# Design review: a minibinder against a SnoaL-like domain protein

The target was a SnoaL-like domain protein from Gimesia aquarii.

Target sequence: MTNRDLTLCFIERFCAGDVEGLVSILAENLQFRGPFHQFESREGYLTCLRHDPPVPSQFQVVSITESEDQVAVFFEYQKSNESVLIAQLFKCFDNQITEILLVFDGRGFVPD

Starting binder sequence: QPPARPSPATLRQVRDDLDSGSPPGRIRRRAKLFLGGEISVIARRVAAYYRRRMNLSEEAYEELAEILREYFRAAAQ

Modelled complex:
Amino acid sequence: MTNRDLTLCFIERFCAGDVEGLVSILAENLQFRGPFHQFESREGYLTCLRHDPPVPSQFQVVSITESEDQVAVFFEYQKSNESVLIAQLFKCFDNQITEILLVFDGRGFVPD
Amino acid sequence: QPPARPSPATLRQVRDDLDSGSPPGRIRRRAKLFLGGEISVIARRVAAYYRRRMNLSEEAYEELAEILREYFRAAAQ
Repeated sequence: MTNRDLTLCFIERFCAGDVEGLVSILAENLQFRGPFHQFESREGYLTCLRHDPPVPSQFQVVSITESEDQVAVFFEYQKSNESVLIAQLFKCFDNQITEILLVFDGRGFVPD
Repeated sequence: QPPARPSPATLRQVRDDLDSGSPPGRIRRRAKLFLGGEISVIARRVAAYYRRRMNLSEEAYEELAEILREYFRAAAQ
């Protein structure tokens, strides 16, 4: 499985709401950073998602760039006729994702 | 000491705001775009907005955050 295939698998399973399907593709020492959370382990990340699961949605890839152990993905996260543009930088090792940087404009999701 | 639960008046104000053009109402209308793991954080941010405005106890804030989390999850479906 290529690093590109691994990251697309993550996005597909996440957007399907398949939290348990993420277990095998995430490293135990996963490092996650996003606009609203950060985690220093797979267990921390998955505990969060089990408590607050992704709502199933569609996505459309805009661009994927792979270099060495990194994959950068730009995709539209979409429901109905609305969307938010998401960027994620993944680091991969031994067929697992070891790091995720999540970037999106979170201003519309907070009061004030 | 402030009440341990949100008052009925507080809950009415929250409901009215969610149906309006207020900051919580604007967030509610974007609920279908919430990512996984964000709904709880967003709900806490909105509850904190009310905590500042209404001087809620820690217990009332926590209960309001949970009420909002359930509401936003339903709205996101």

All structures and effects on binding described here were computed predictions, and none was measured in a laboratory.

## I39->H

The I39->H variant was predicted to bind far less tightly than the starting design, which remained the running best. Binder I39 sat near the beginning of helix 3, where its backbone hydrogen-bonded to target D52. With histidine there, the binder could not be placed reliably on the target. A bulky ring may have disturbed the approach to D52, but no dependable contacts were available to confirm this.

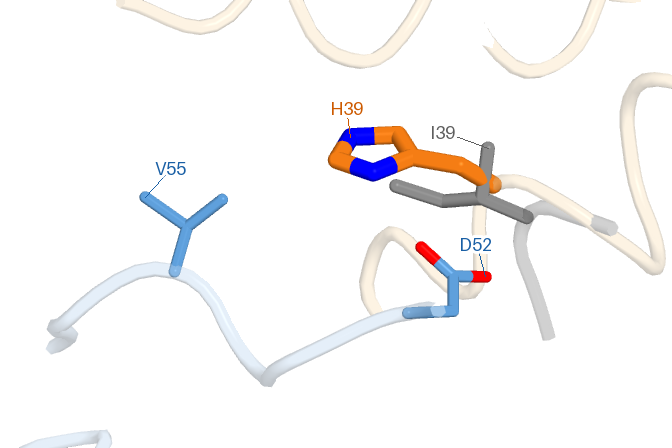
Binder mutation I39->H, with the old side chain in gray, the new one in orange, and target D52 and V55 in blue. In every panel, a dashed line is a polar contact in that particular model; the text counts only contacts that most of the models share.

## E38->D and R73->M

With E38->D and R73->M installed, the design was predicted to be an inferior binder, and both were dropped. In helix 3, binder E38 had rested against target F36 and F104. In helix 4, binder R73 had formed a salt bridge with target D52 and a hydrogen bond to the backbone of target P53. Aspartate has less reach and methionine lacks the charge, so either could have hurt, but the variant's placement was too uncertain to tell.

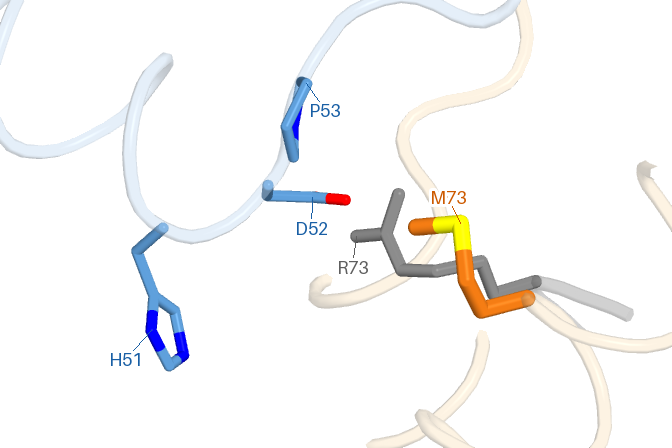
R73->M near target H51, D52 and P53, with the variant laid onto the earlier design's pose.

## T10->I and I27->V

Benchmarked against the running best, the variant with T10->I and I27->V ranked higher for predicted binding, and both were carried forward. Binder position 10, in helix 1, had no stable target contact before or after. In helix 2, V27 touched target F109, V110 and P111 as isoleucine had, while binder V46 newly reached P111. The smaller valine may have let the helices settle around this segment, although neither mutation was tested alone.

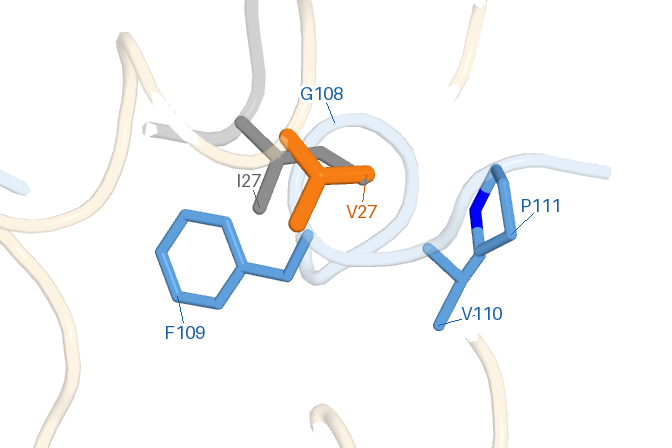
I27->V beside target G108, F109, V110 and P111.

## P23->S and F34->Y

Given P23->S and F34->Y, binding was expected to diminish, and neither was kept. In helix 2, binder S23 retained contact with target P111 and added a hydrogen bond to the backbone of target D112, which also gained a salt bridge from binder R26. In the following loop, however, Y34 lost the phenylalanine's contact with target F109, and binder L33 lost F109 too. The polar gains may not have repaid the loss of hydrophobic packing.

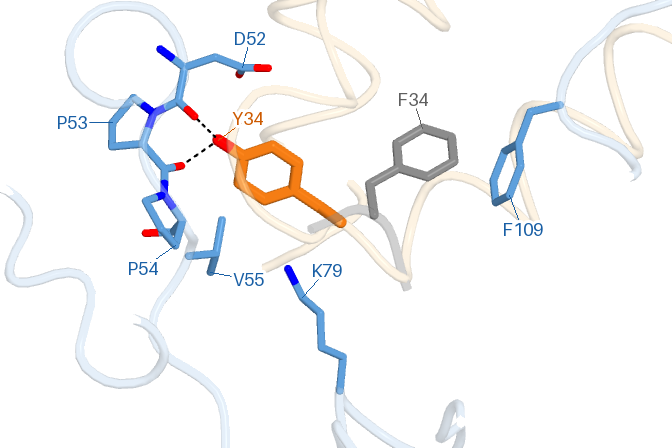
F34->Y among target D52, P53, P54, V55, K79 and F109.

## E38->M

In the presence of E38->M, modelled binding appeared enhanced, and this variant became the running best. Binder E38 had by then been packing only against target F36, whereas methionine reached F36, F104 and F109. A flexible, uncharged side chain probably suited this cluster of aromatic rings better than a carboxylate, which is costly to remove from water.

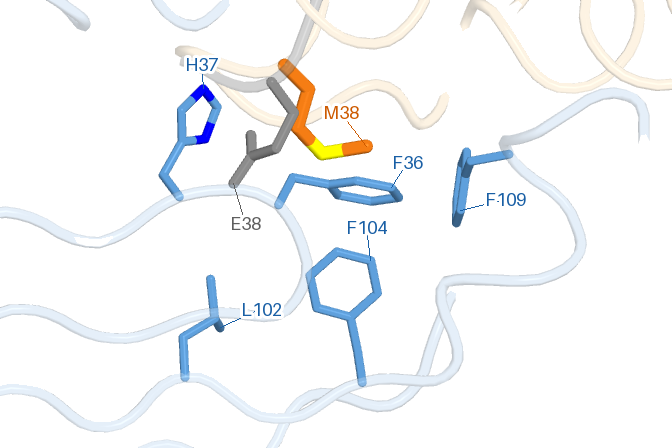
E38->M with target F36, H37, L102, F104 and F109.

## R45->Y

As a result of R45->Y, predicted affinity was neither gained nor lost, so arginine stayed. Binder R45, in helix 3, lay against target V110. Tyrosine preserved that contact and extended to target F36, but the added aromatic packing brought no evident benefit.

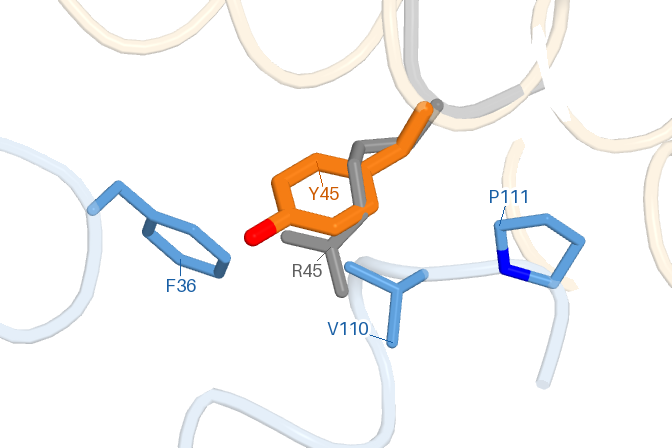
R45->Y beside target F36, V110 and P111.

## V27->I and F34->D

The variant combining V27->I and F34->D was predicted to bind less tightly than the running best and was set aside. The restored binder I27 touched the same target residues as valine. Binder D34 gave up target F109 for P54 and V55 and hydrogen-bonded to the V55 backbone, but its negative charge came close to that of target D52.

Elsewhere, binder R30 gained a salt bridge with target E82, while binder L35 lost target F14 and I86. Charge repulsion and poorer loop packing were plausible causes, though the reversion at position 27 could also have contributed.

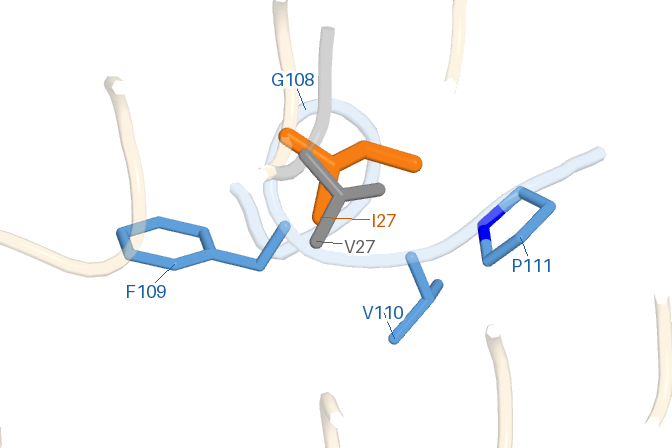
V27->I alongside target G108, F109, V110 and P111.

## P23->A

With P23->A installed, the design was modelled as an equivalent binder, and proline was retained. Both residues touched target P111 from binder helix 2, which suggested that a small nonpolar side chain sufficed and the proline ring was dispensable.

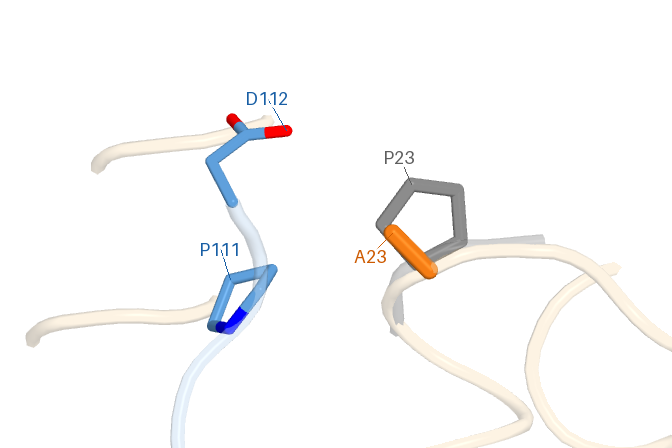
P23->A near target P111 and D112.

## I39->A

Compared with the running best, the I39->A variant ranked higher for computed binding and replaced it. Both isoleucine and alanine only grazed target D52. Nearby, binder I42 gained contact with target F36, and binder S40 lost a hydrogen bond to D52. Direct contacts at position 39 did not explain the improvement. Together with the histidine result, it suggested that less bulk here let helix 3 seat more comfortably.

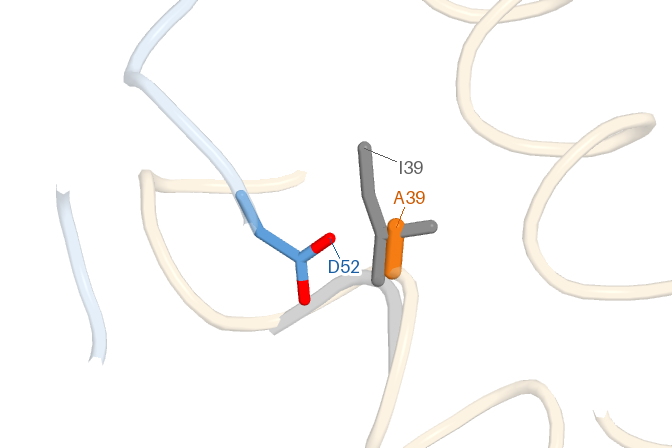
I39->A next to target D52.

## R45->L

Given R45->L, the model expected weaker binding, and the mutation was discarded. Binder R45 had packed against target V110, whereas leucine only skimmed F36, F109, V110 and P111. In helix 4, binder R69 and R73 also lost hydrogen bonds to target H51. Since tyrosine had been tolerated, poor fit seemed a likelier cause than the missing charge.

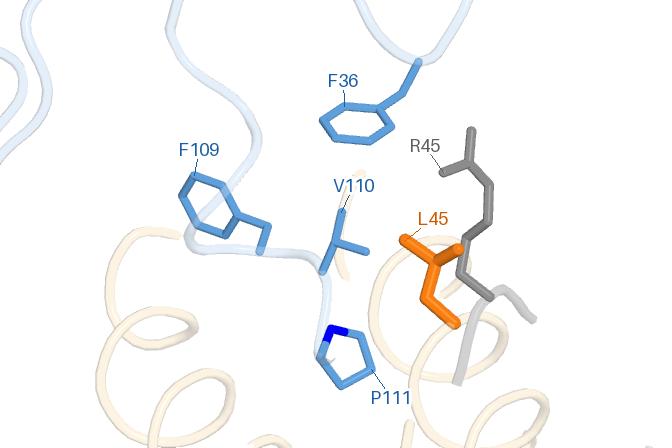
R45->L with target F36, F109, V110 and P111.

## R52->P and R69->H

In the presence of R52->P and R69->H, predicted binding appeared unaffected, and the running best stood. Binder R52, in helix 3, had only brushed target D112, and proline made no lasting contact. Binder R69 had hydrogen-bonded to the side chain and backbone of target H51 and formed a salt bridge with target D52. Histidine still lay against H51 and hydrogen-bonded to D52, perhaps preserving enough of that polar attachment.

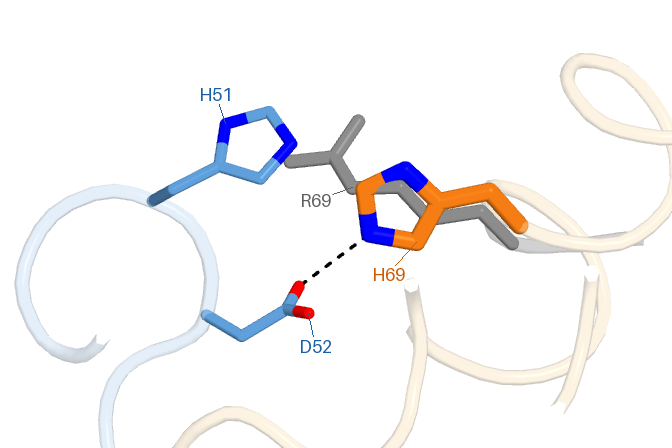
R69->H beside target H51 and D52.

## L33->R

As a result of L33->R, a great deal of predicted affinity was lost, so leucine stayed. At the end of helix 2, binder L33 had packed against target E82, S83 and F109. Arginine formed a salt bridge with E82 but left the other two, and binder L35 lost target F14, Y77 and I86. Although binder F34 picked up target Y77 and V84, the new contacts apparently could not replace the packing of the two leucines.

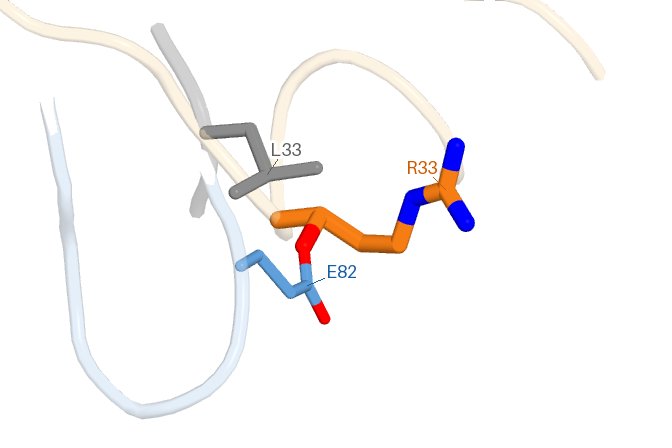
L33->R near target E82, with the old binder laid onto the new pose.

## R69->Q

The R69->Q variant was predicted to bind far less tightly than the running best and was not kept. Glutamine made only glancing contact with target H51, losing the arginine's hydrogen bonds to it and the salt bridge with target D52. A new hydrogen bond from binder R73 to H51 did not compensate. Read alongside the histidine variant, this suggested that position 69 needed to engage both target residues.

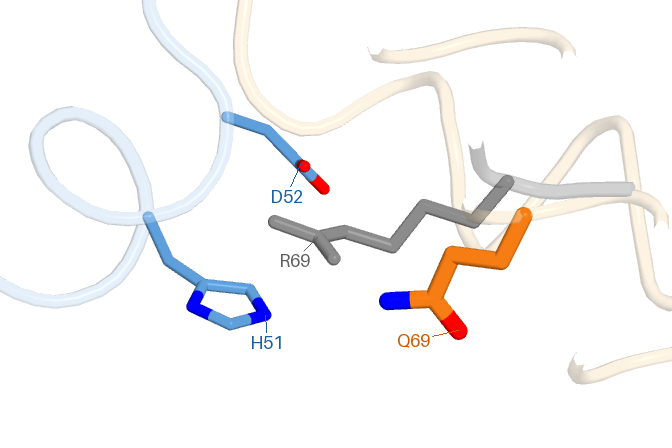
R69->Q with target H51 and D52.

## R45->I

With R45->I installed, the design was expected to bind about equally well, and arginine again stayed. Binder I45 maintained contact with target V110 and added F36 and P111. Like tyrosine, and unlike leucine, it packed properly against V110, which may have been the main requirement at this position.

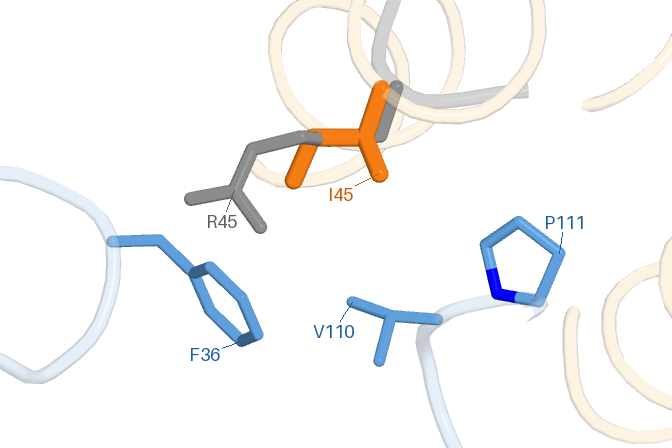
R45->I near target F36, V110 and P111.

## S40->D

Set against the running best, the S40->D variant ranked lower for predicted binding and was dropped. In helix 3, binder position 40 kept its backbone hydrogen bond to target D52, and the backbones of binder G37, M38 and A39 gained others. However, binder R69 lost its salt bridge with D52, and both R69 and R73 lost hydrogen bonds to target H51. The added negative charge probably upset this polar network.

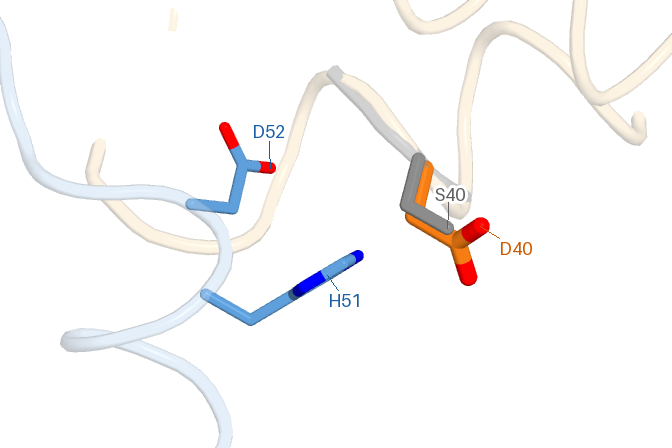
S40->D beside target H51 and D52.

## L33->K and F34->Y

Given L33->K and F34->Y, binding was expected to be greatly diminished, and neither was carried forward. Binder K33 kept target E82 but lost S83 and F109, while binder Y34 held F109 and added V84. Binder R30 also lost F109, and binder G37 lost backbone hydrogen bonds to target H37 and D52. The resemblance to L33->R pointed toward the lysine, but a cost from the tyrosine could not be excluded.

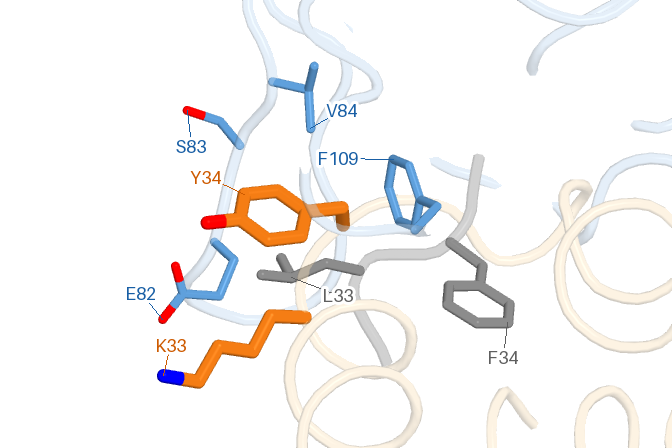
L33->K and F34->Y with target E82, S83, V84 and F109, the old binder laid onto the new pose.

## R30->Y

In the presence of R30->Y, modelled binding appeared much weaker, and arginine was retained. From binder helix 2, both side chains touched target G108 and F109, so the local contacts did not explain the drop. Despite some gains elsewhere, binder L35, I42 and R73 lost contacts with target F14, F36 and H51, respectively. The rigid ring may have shifted the binder across the site.

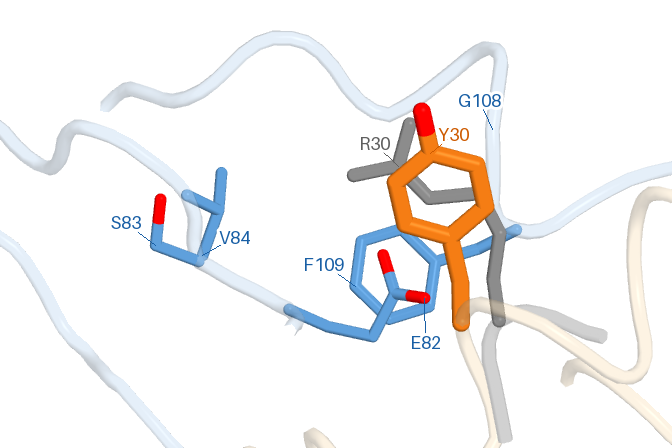
R30->Y among target E82, S83, V84, G108 and F109.

## R30->V and R45->W

As a result of R30->V and R45->W, predicted affinity fell sharply, and both were rejected. Binder R30 had contacted target G108 and F109, and binder R45 had contacted target V110, but the variant yielded no trustworthy arrangement of the complex. Valine may have been too short or tryptophan too large, and their effects could not be separated.

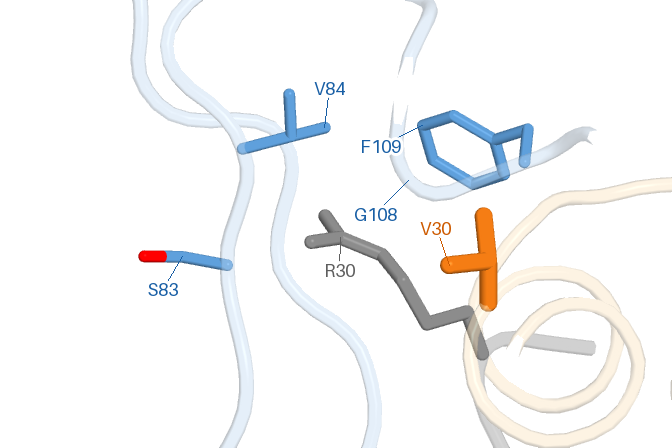
R30->V near target S83, V84, G108 and F109, with the variant laid onto the earlier design's pose.

## The final design: T10->I, I27->V, E38->M and I39->A

The best design overall was the variant that added I39->A to the three mutations already carried forward. It ranked far above the starting design for predicted binding, and its interface was modelled with confidence.

Final binder sequence: QPPARPSPAILRQVRDDLDSGSPPGRVRRRAKLFLGGMASVIARRVAAYYRRRMNLSEEAYEELAEILREYFRAAAQ

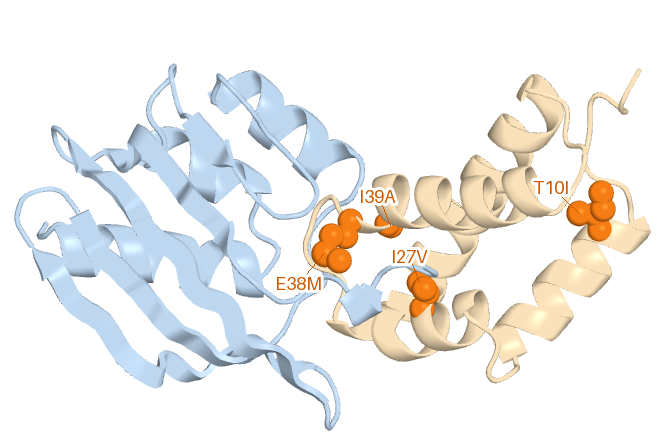
The whole final complex, with the target in pale blue, the binder in pale orange and the side chains that differ from the start as orange spheres.

## What this target wants from a binder

The predictions favored hydrophobic coverage of target F36, F104 and F109. Binder M38 reached all three, while V27, R30, L33, F34 and I42 also met F109, and V41 lay against F36. Binder L35 extended the packing to target F14, Y77 and I86, and binder P23, V27, V46 and Y49 gathered around target P111.

At target H51 and D52, they favored polar partners: backbone hydrogen bonds from binder G37 and S40, and a side chain at position 69, such as arginine, that engaged both residues. Small alanine was preferred at binder position 39. There was some freedom at position 23, which accepted alanine, and at position 45, which accepted tyrosine or isoleucine but fared worse with leucine.

In the binder, the predictions disfavored positive charge at 33, histidine at 39, aspartate at 40, glutamine at 69 and tyrosine at 30. Every variant replacing F34 also fell behind, although each carried a second mutation. New salt bridges and hydrogen bonds repeatedly failed to improve predicted binding when packing against target F109 was lost in the same variant.